# Designing a minibinder for an acyl-CoA thioester hydrolase

The target was an acyl-CoA thioester hydrolase from Alphaproteobacteria, or possibly one domain of it.

Target sequence: MTVRQPAPFRSDLMALEPEWIDYNGHLNLAYYHVLFDRGIDGLFDAVGLGEAYRASRGMTTYSVETHVCYLREVPPGSLVRVTAQIVGLDAKRLHVFQEMFHEDGWRAATLEGLSLSIDQRGDRPRAAPFPDDVYQRIAAMAAEHARLPRPDRMGRRIPLVQA

Starting minibinder: DEVLSRWFREIRVEPEELPGGRTRQTLTLTDLDGNVLRVSFVFDSPEFSRRGRQLSPDALLIIVQSLRGAVEEWIFERD

The predicted pose of the binder on its target:
Amino acid sequence: MTVRQPAPFRSDLMALEPEWIDYNGHLNLAYYHVLFDRGIDGLFDAVGLGEAYRASRGMTTYSVETHVCYLREVPPGSLVRVTAQIVGLDAKRLHVFQEMFHEDGWRAATLEGLSLSIDQRGDRPRAAPFPDDVYQRIAAMAAEHARLPRPDRMGRRIPLVQA
Amino acid sequence: DEVLSRWFREIRVEPEELPGGRTRQTLTLTDLDGNVLRVSFVFDSPEFSRRGRQLSPDALLIIVQSLRGAVEEWIFERD
């Protein structure tokens, strides 16, 4: 019997576009978000939430809350990688924690995001449960990720406040 | 900022000082129907905090557009 160590989802390395460098000579703060977004595409594809999902099911996900920590400047010419760990799931909500790593191994930023399952088929978008097949794929990945350590920046001073 | 105001009737920015020269900015964006998107940024050094205070409307638009489904779906369906 082999016990595999769990791992978060990992993107391929991504290059910065030259025009993303601001006048200070580092990655513009907005483009950290673009890289996080591109970096999670593979996770969404793997669980059935990718582009084809919207086209075939008339459903999507909306971001409803994000919390980003900027930890370190990313210089021009860098390659970065995004990791993603599912940290919560229910019938219609998906909670993911992402980290951005420079190619040399240091962490540049974190992103904690909460997304809502949306049915677009009516006269207006509405929150709706994930379809059963998609939910099961997400739940399977979430179960693998539940064996990972809790992320170290999850719940820091930003948004664990109960309303 | 003119583009954002066509789709959001309110954008509230709440800065907050944190220990060690760090800062937080919390943005609450309310669309024309009252739906709310919440985005917060932690700038984990004095240097990042200075950069965060210079965040332009164009940069904010890029950030909001990078969120899955939020802005494009809201804007086009509200029109």

All structures and binding effects here were predicted by a model, and experiments might show otherwise.

## Round 1: Lys for Ala70

The first mutation put lysine in place of Ala70, a residue in the binder's fourth helix that grazed the target's Ser63. Predicted binding was reduced. The lysine reached the target's Tyr62, but the binder's Arg51 lost contacts with Leu27, Leu29 and Glu73 on the target. The longer chain may have unsettled the fit.

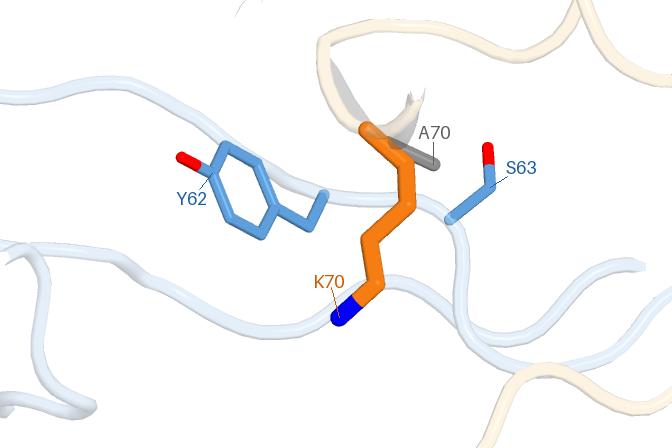
Lysine (orange) in place of Ala70 (gray), with the target's Tyr62 and Ser63 (blue). The close-ups each come from a single predicted structure, whose polar contacts are dashed; the text goes by what most predictions agree on, which may be fewer bonds.

## Round 2: Val for Trp74

In the same helix, valine went in place of Trp74, which only brushed the target's Tyr62. The variant ranked far lower. Valine brushed Tyr62 too, while the binder's Arg51 and Ser66 lost contacts. So light a touch hardly explained the drop; perhaps the large ring supported the binder's own fold.

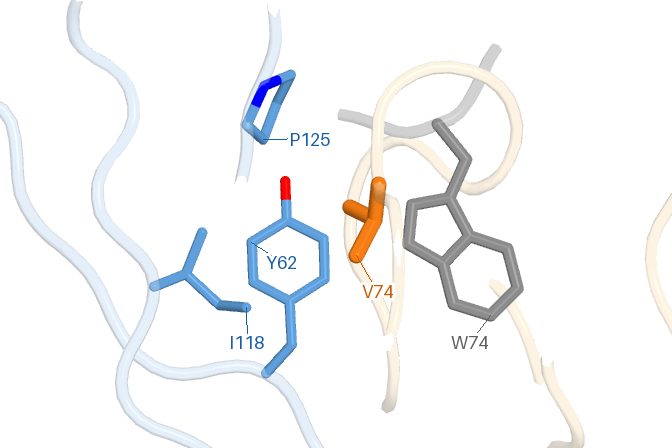
Valine in place of Trp74, with the target's Tyr62, Ile118 and Pro125.

## Round 3: Leu for Ile63

The binder's third helix received leucine in place of Ile63, which rested against the target's Ala30 and His33. Predicted binding was much weaker, and the binder could not be placed reliably. These side chains are isomers, so the site probably depended on isoleucine's shape as well as its hydrophobicity.

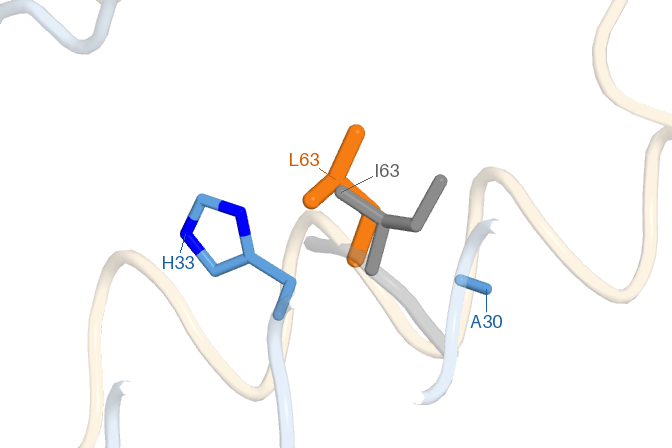
Leucine in place of Ile63, with the target's Ala30 and His33.

## Round 4: Lys for Arg68

Lysine went in place of Arg68, a binder loop residue that formed salt bridges with the target's Asp37 and Asp41, lay against Phe44 and hydrogen-bonded to Ser63 through its backbone. The variant scored below the running best. Lysine kept all these partners, leaving no clear cause, though arginine's broader charged group may have suited the acidic patch better in this design.

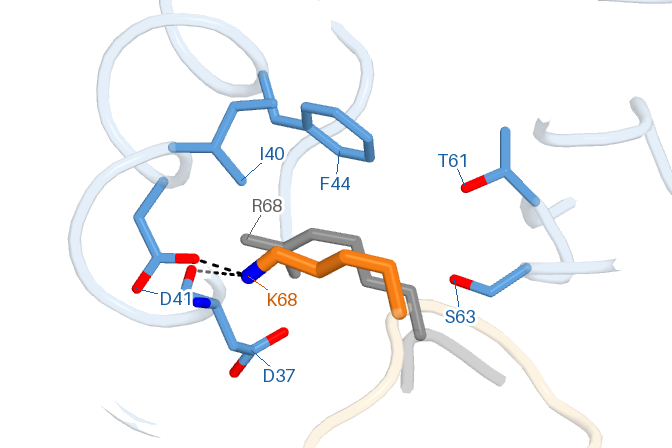
Lysine in place of Arg68, with the target's Asp37, Asp41, Phe44 and Ser63.

## Round 5: Tyr for Phe48

This round put tyrosine in place of Phe48, in the binder's second helix, where the ring met the target's Leu29 and the stretch from Tyr70 to Glu73. Predicted binding was essentially unchanged, and the running best stood. Tyrosine had the same neighbors, suggesting that its hydroxyl was tolerated but added little.

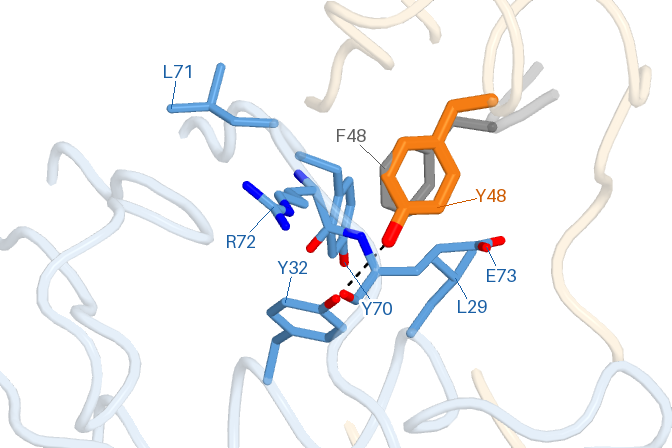
Tyrosine in place of Phe48, with the target's Leu29 and Tyr70 through Glu73.

## Round 6: Thr for Arg38, Ala for Ile63

Threonine in place of Arg38 came with alanine in place of Ile63. Arg38, on the binder's third strand, made backbone hydrogen bonds with the target's Val64 and Thr66 and leaned on Glu65, while Ile63 met Ala30 and His33. The pair ranked far worse, with no dependable binding arrangement. Round 3 made the loss of isoleucine a plausible cause, but the mutations were not separated.

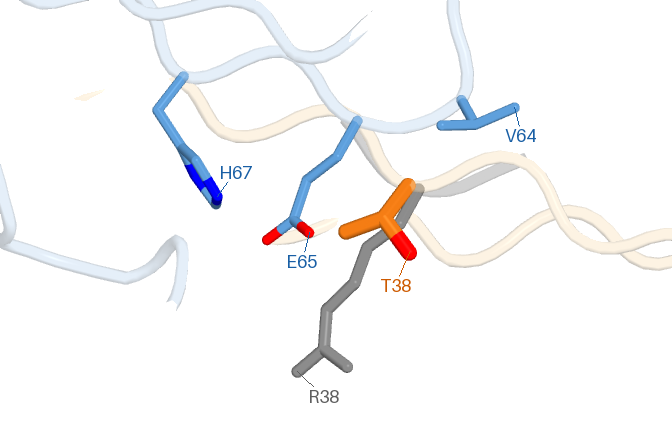
Threonine in place of Arg38, with the target's Val64, Glu65 and His67.

## Round 7: Phe for Leu37, Glu for Arg38 and Gln54, Ala for Ile63

The binder took phenylalanine in place of Leu37, glutamate in place of both Arg38 and Gln54, and alanine in place of Ile63. Leu37 had touched the target's Val64, Arg38 its Val64 to Thr66, and Ile63 its Ala30 and His33; Gln54 had no lasting partner. Predicted binding was greatly reduced, and the binder's placement was again uncertain. Repulsion between the new Glu38 and the target's Glu65 could have compounded the loss of isoleucine.

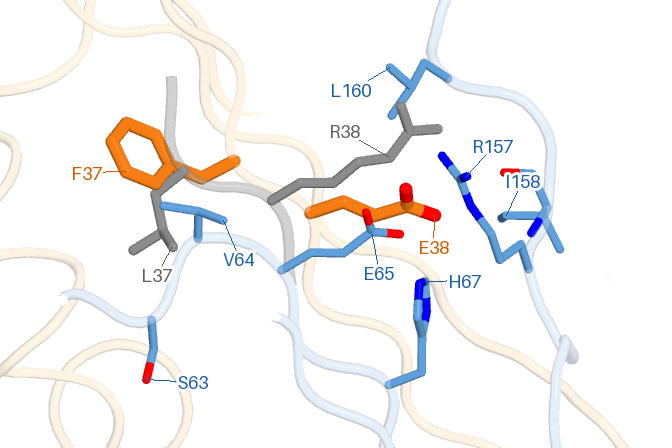
Glutamate in place of Arg38 and phenylalanine in place of Leu37, with the target's Ser63, Val64, Glu65 and His67.

## Round 8: His for Phe41, Lys for Arg68

Histidine in place of Phe41, a binder strand residue touching the target's His33 and Tyr70, accompanied lysine in place of Arg68 at the acidic patch. The design ranked lower. Histidine kept both neighbors and hydrogen-bonded to Tyr70, and lysine kept the salt bridges. Since lysine alone had already ranked lower, histidine's effect remained unclear.

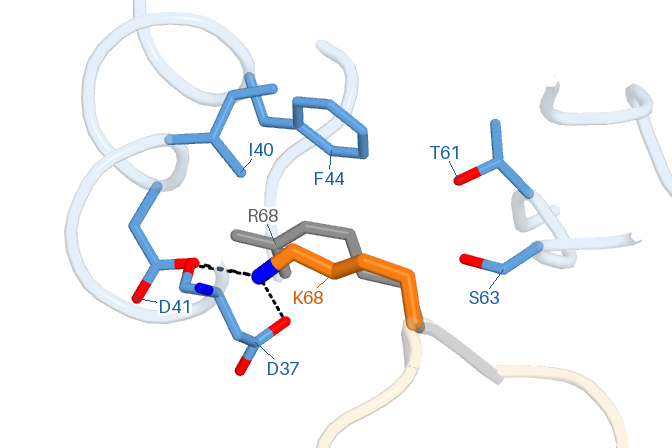
Lysine in place of Arg68, with the target's Asp37, Asp41, Phe44 and Ser63.

## Round 9: Ala for Val42

Alanine went in place of the binder's Val42, whose backbone paired with the target's Val68 and Tyr70 and whose side chain met Cys69 and Ile158. Predicted binding was weaker. The pairing and the Cys69 contact survived, but Ile158 was out of reach, and the binder's Arg51 lost bonds to the target's Asp22 and Leu27. Alanine probably covered less surface and suited a strand less well.

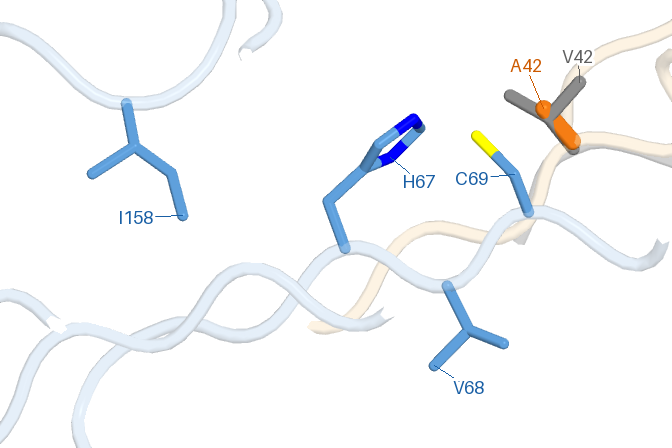
Alanine in place of Val42, with the target's His67, Val68, Cys69 and Ile158.

## Round 10: Met for Phe48, Gln for Arg51

The binder's second helix received methionine in place of Phe48 and glutamine in place of Arg51. Phe48 had met the target's Leu29 and Tyr70 through Glu73. Arg51 had formed salt bridges with the target's Asp22 and Glu73, bonded to Leu27's backbone and touched Leu29.

Predicted binding was improved, making this the running best. Met48 lay against the target's Tyr70, Arg72 and Glu73, while Gln51 touched Leu29 and hydrogen-bonded to Glu73. Contacts were lost too, including some at the binder's Arg68, so the gain was not readily explained. Flexible methionine and neutral glutamine may have fitted more comfortably together, but neither was tested alone.

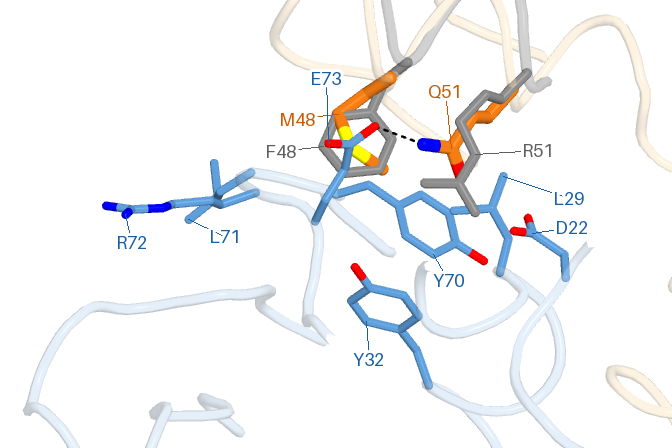
Glutamine in place of Arg51 and methionine in place of Phe48, with the target's Asp22, Leu29, Tyr70, Arg72 and Glu73.

## Round 11: Val for Ser40

Valine went in place of the binder's Ser40, which paired with the backbone of the target's Thr66 and Val68 and sat against His67. The variant scored above the running best and succeeded it. Valine kept those contacts, and salt bridges formed from the binder's Arg38 to the target's Glu65 and from Arg68 to Asp37 and Asp41. Branched close to the backbone, valine favors strands and likely steadied the pairing.

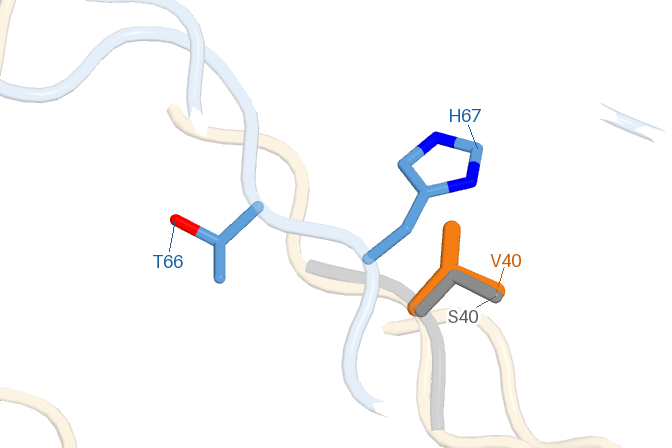
Valine in place of Ser40, with the target's Thr66 and His67.

## Round 12: Pro for Arg53

Proline was put in place of Arg53, a residue in the binder's second helix with no persistent target contact. The design ranked worse. Proline found no partner either, and neighboring Gln54 lost its hydrogen bond to the target's Tyr23. Lacking a backbone hydrogen-bond donor, proline probably distorted the helix.

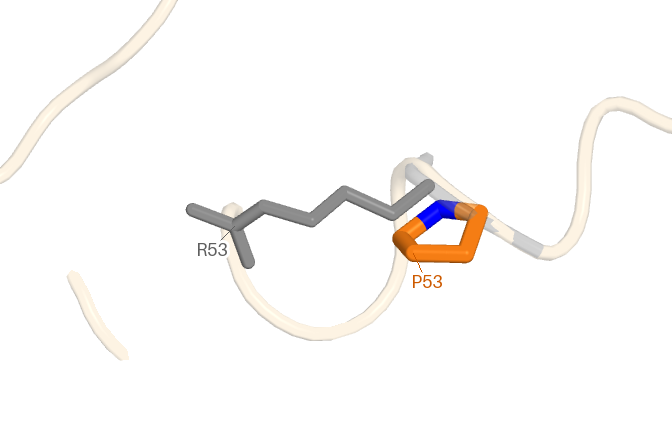
Proline in place of Arg53, with no target residue near enough to show.

## Round 13: Ile for Val39, Leu for Phe41, Glu for Asp44, Lys for Arg68

This round combined isoleucine in place of Val39, leucine in place of Phe41, glutamate in place of Asp44 and lysine in place of Arg68. On the target, Val39 had skimmed Thr66, Phe41 had met His33 and Tyr70, and Arg68 had engaged the acidic patch, Phe44 and Ser63. Asp44 had touched Cys69 and Leu71, bonded to Tyr70's backbone and formed a salt bridge with Arg153.

Predicted binding was stronger, and the set became the running best. Ile39 still skimmed Thr66, Leu41 retained only Tyr70, Glu44 traded Cys69 for added contact with Tyr70, and Lys68 kept arginine's partners. Given rounds 4 and 8, the gain may have come from the other mutations or the altered background, but no single change could be credited.

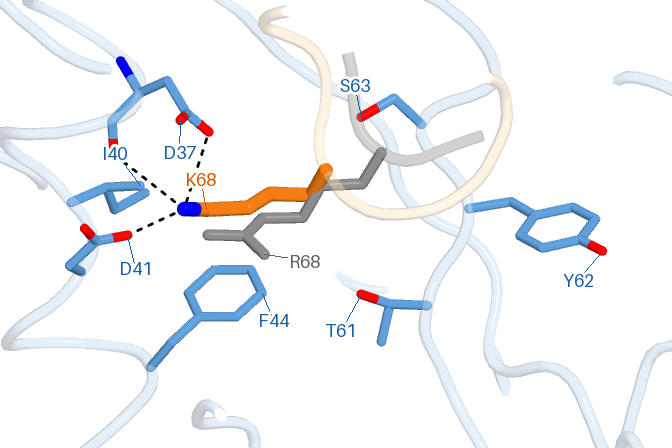
Lysine in place of Arg68, with the target's Asp37, Asp41, Phe44, Tyr62 and Ser63.

## Round 14: Tyr for Ile39

Tyrosine went in place of the binder's Ile39, which made only glancing contact with the target's Thr66. The variant scored far below the running best. The ring pressed more closely on Thr66, but the binder's Lys68 lost its backbone bonds to the target's Ser63. A site that accepted valine and isoleucine probably lacked room for tyrosine.

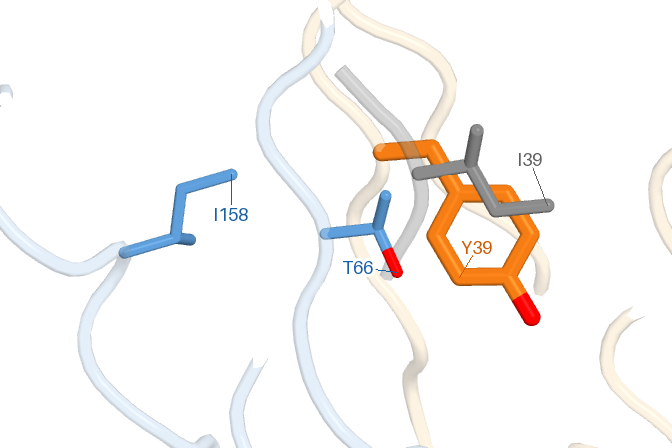
Tyrosine in place of Ile39, with the target's Thr66 and Ile158.

## Round 15: Tyr for Leu37, Leu for Glu47, Phe for Ile62, Gln for Ile63

The binder took tyrosine in place of Leu37, leucine in place of Glu47, phenylalanine in place of Ile62 and glutamine in place of Ile63. On the target, Leu37 had touched Val64, Glu47 had grazed Glu73, and the isoleucines had covered Ala30, Tyr31 and His33.

Predicted binding was sharply reduced, and the binder shifted. Tyr37 stayed on Val64 and Leu47 met the target's Glu73, but Phe62 left Ala30 for Val34 and Gln63 lost His33. The binder's Gln51, Ser66 and Lys68 also lost contacts. A poorer fit of the third helix was a plausible cause, though untested in isolation.

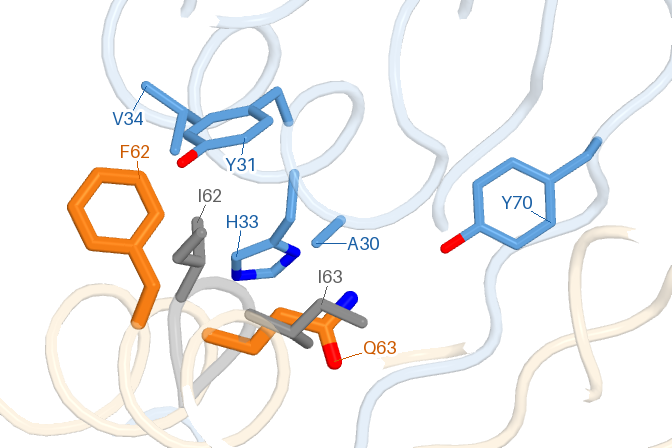
Glutamine in place of Ile63 and phenylalanine in place of Ile62, with the target's Ala30, Tyr31, His33 and Val34.

## The final design and what the predictions favored

The best design came from round 13 and carried Ile39, Val40, Leu41, Glu44, Met48, Gln51 and Lys68. It ranked far higher than the start, with a confidently predicted interface.

Final sequence: DEVLSRWFREIRVEPEELPGGRTRQTLTLTDLDGNVLRIVLVFESPEMSRQGRQLSPDALLIIVQSLKGAVEEWIFERD

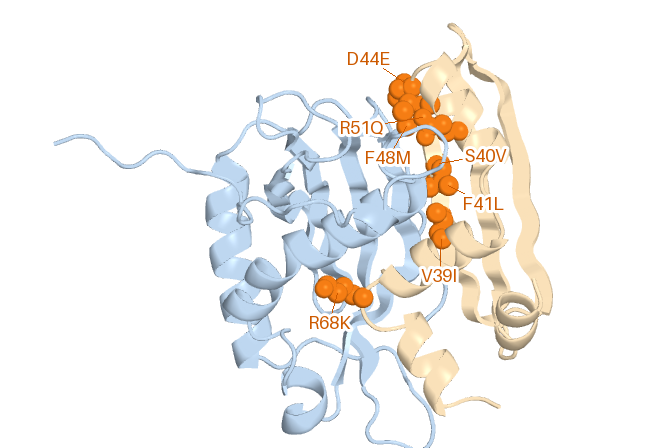
The final complex, with the target pale blue, the binder pale orange and the side chains that differ from the start as orange spheres.

The predictions favored a binder strand paired with the target's Val64 to Tyr70, with valine at binder positions 40 and 42 and a modest aliphatic side chain at 39. Against the target's helix from Ala30 to Val34, they favored isoleucine at binder position 63, where every variant with a replacement ranked far lower, with Ile62 and Ser66 alongside. Methionine at 48 and glutamine at 51 were favored as a pair near the target's Leu29 and Tyr70 to Glu73.

The best model also matched charges: the binder's Arg38 faced the target's Glu65, Glu44 faced Arg153, and a positive residue at 68 faced Asp37 and Asp41, although lysine was never shown to beat arginine there. The predictions argued against tyrosine at binder position 39, alanine at 42, proline at 53, lysine at 70 and valine in place of Trp74, so even positions with little direct contact called for care.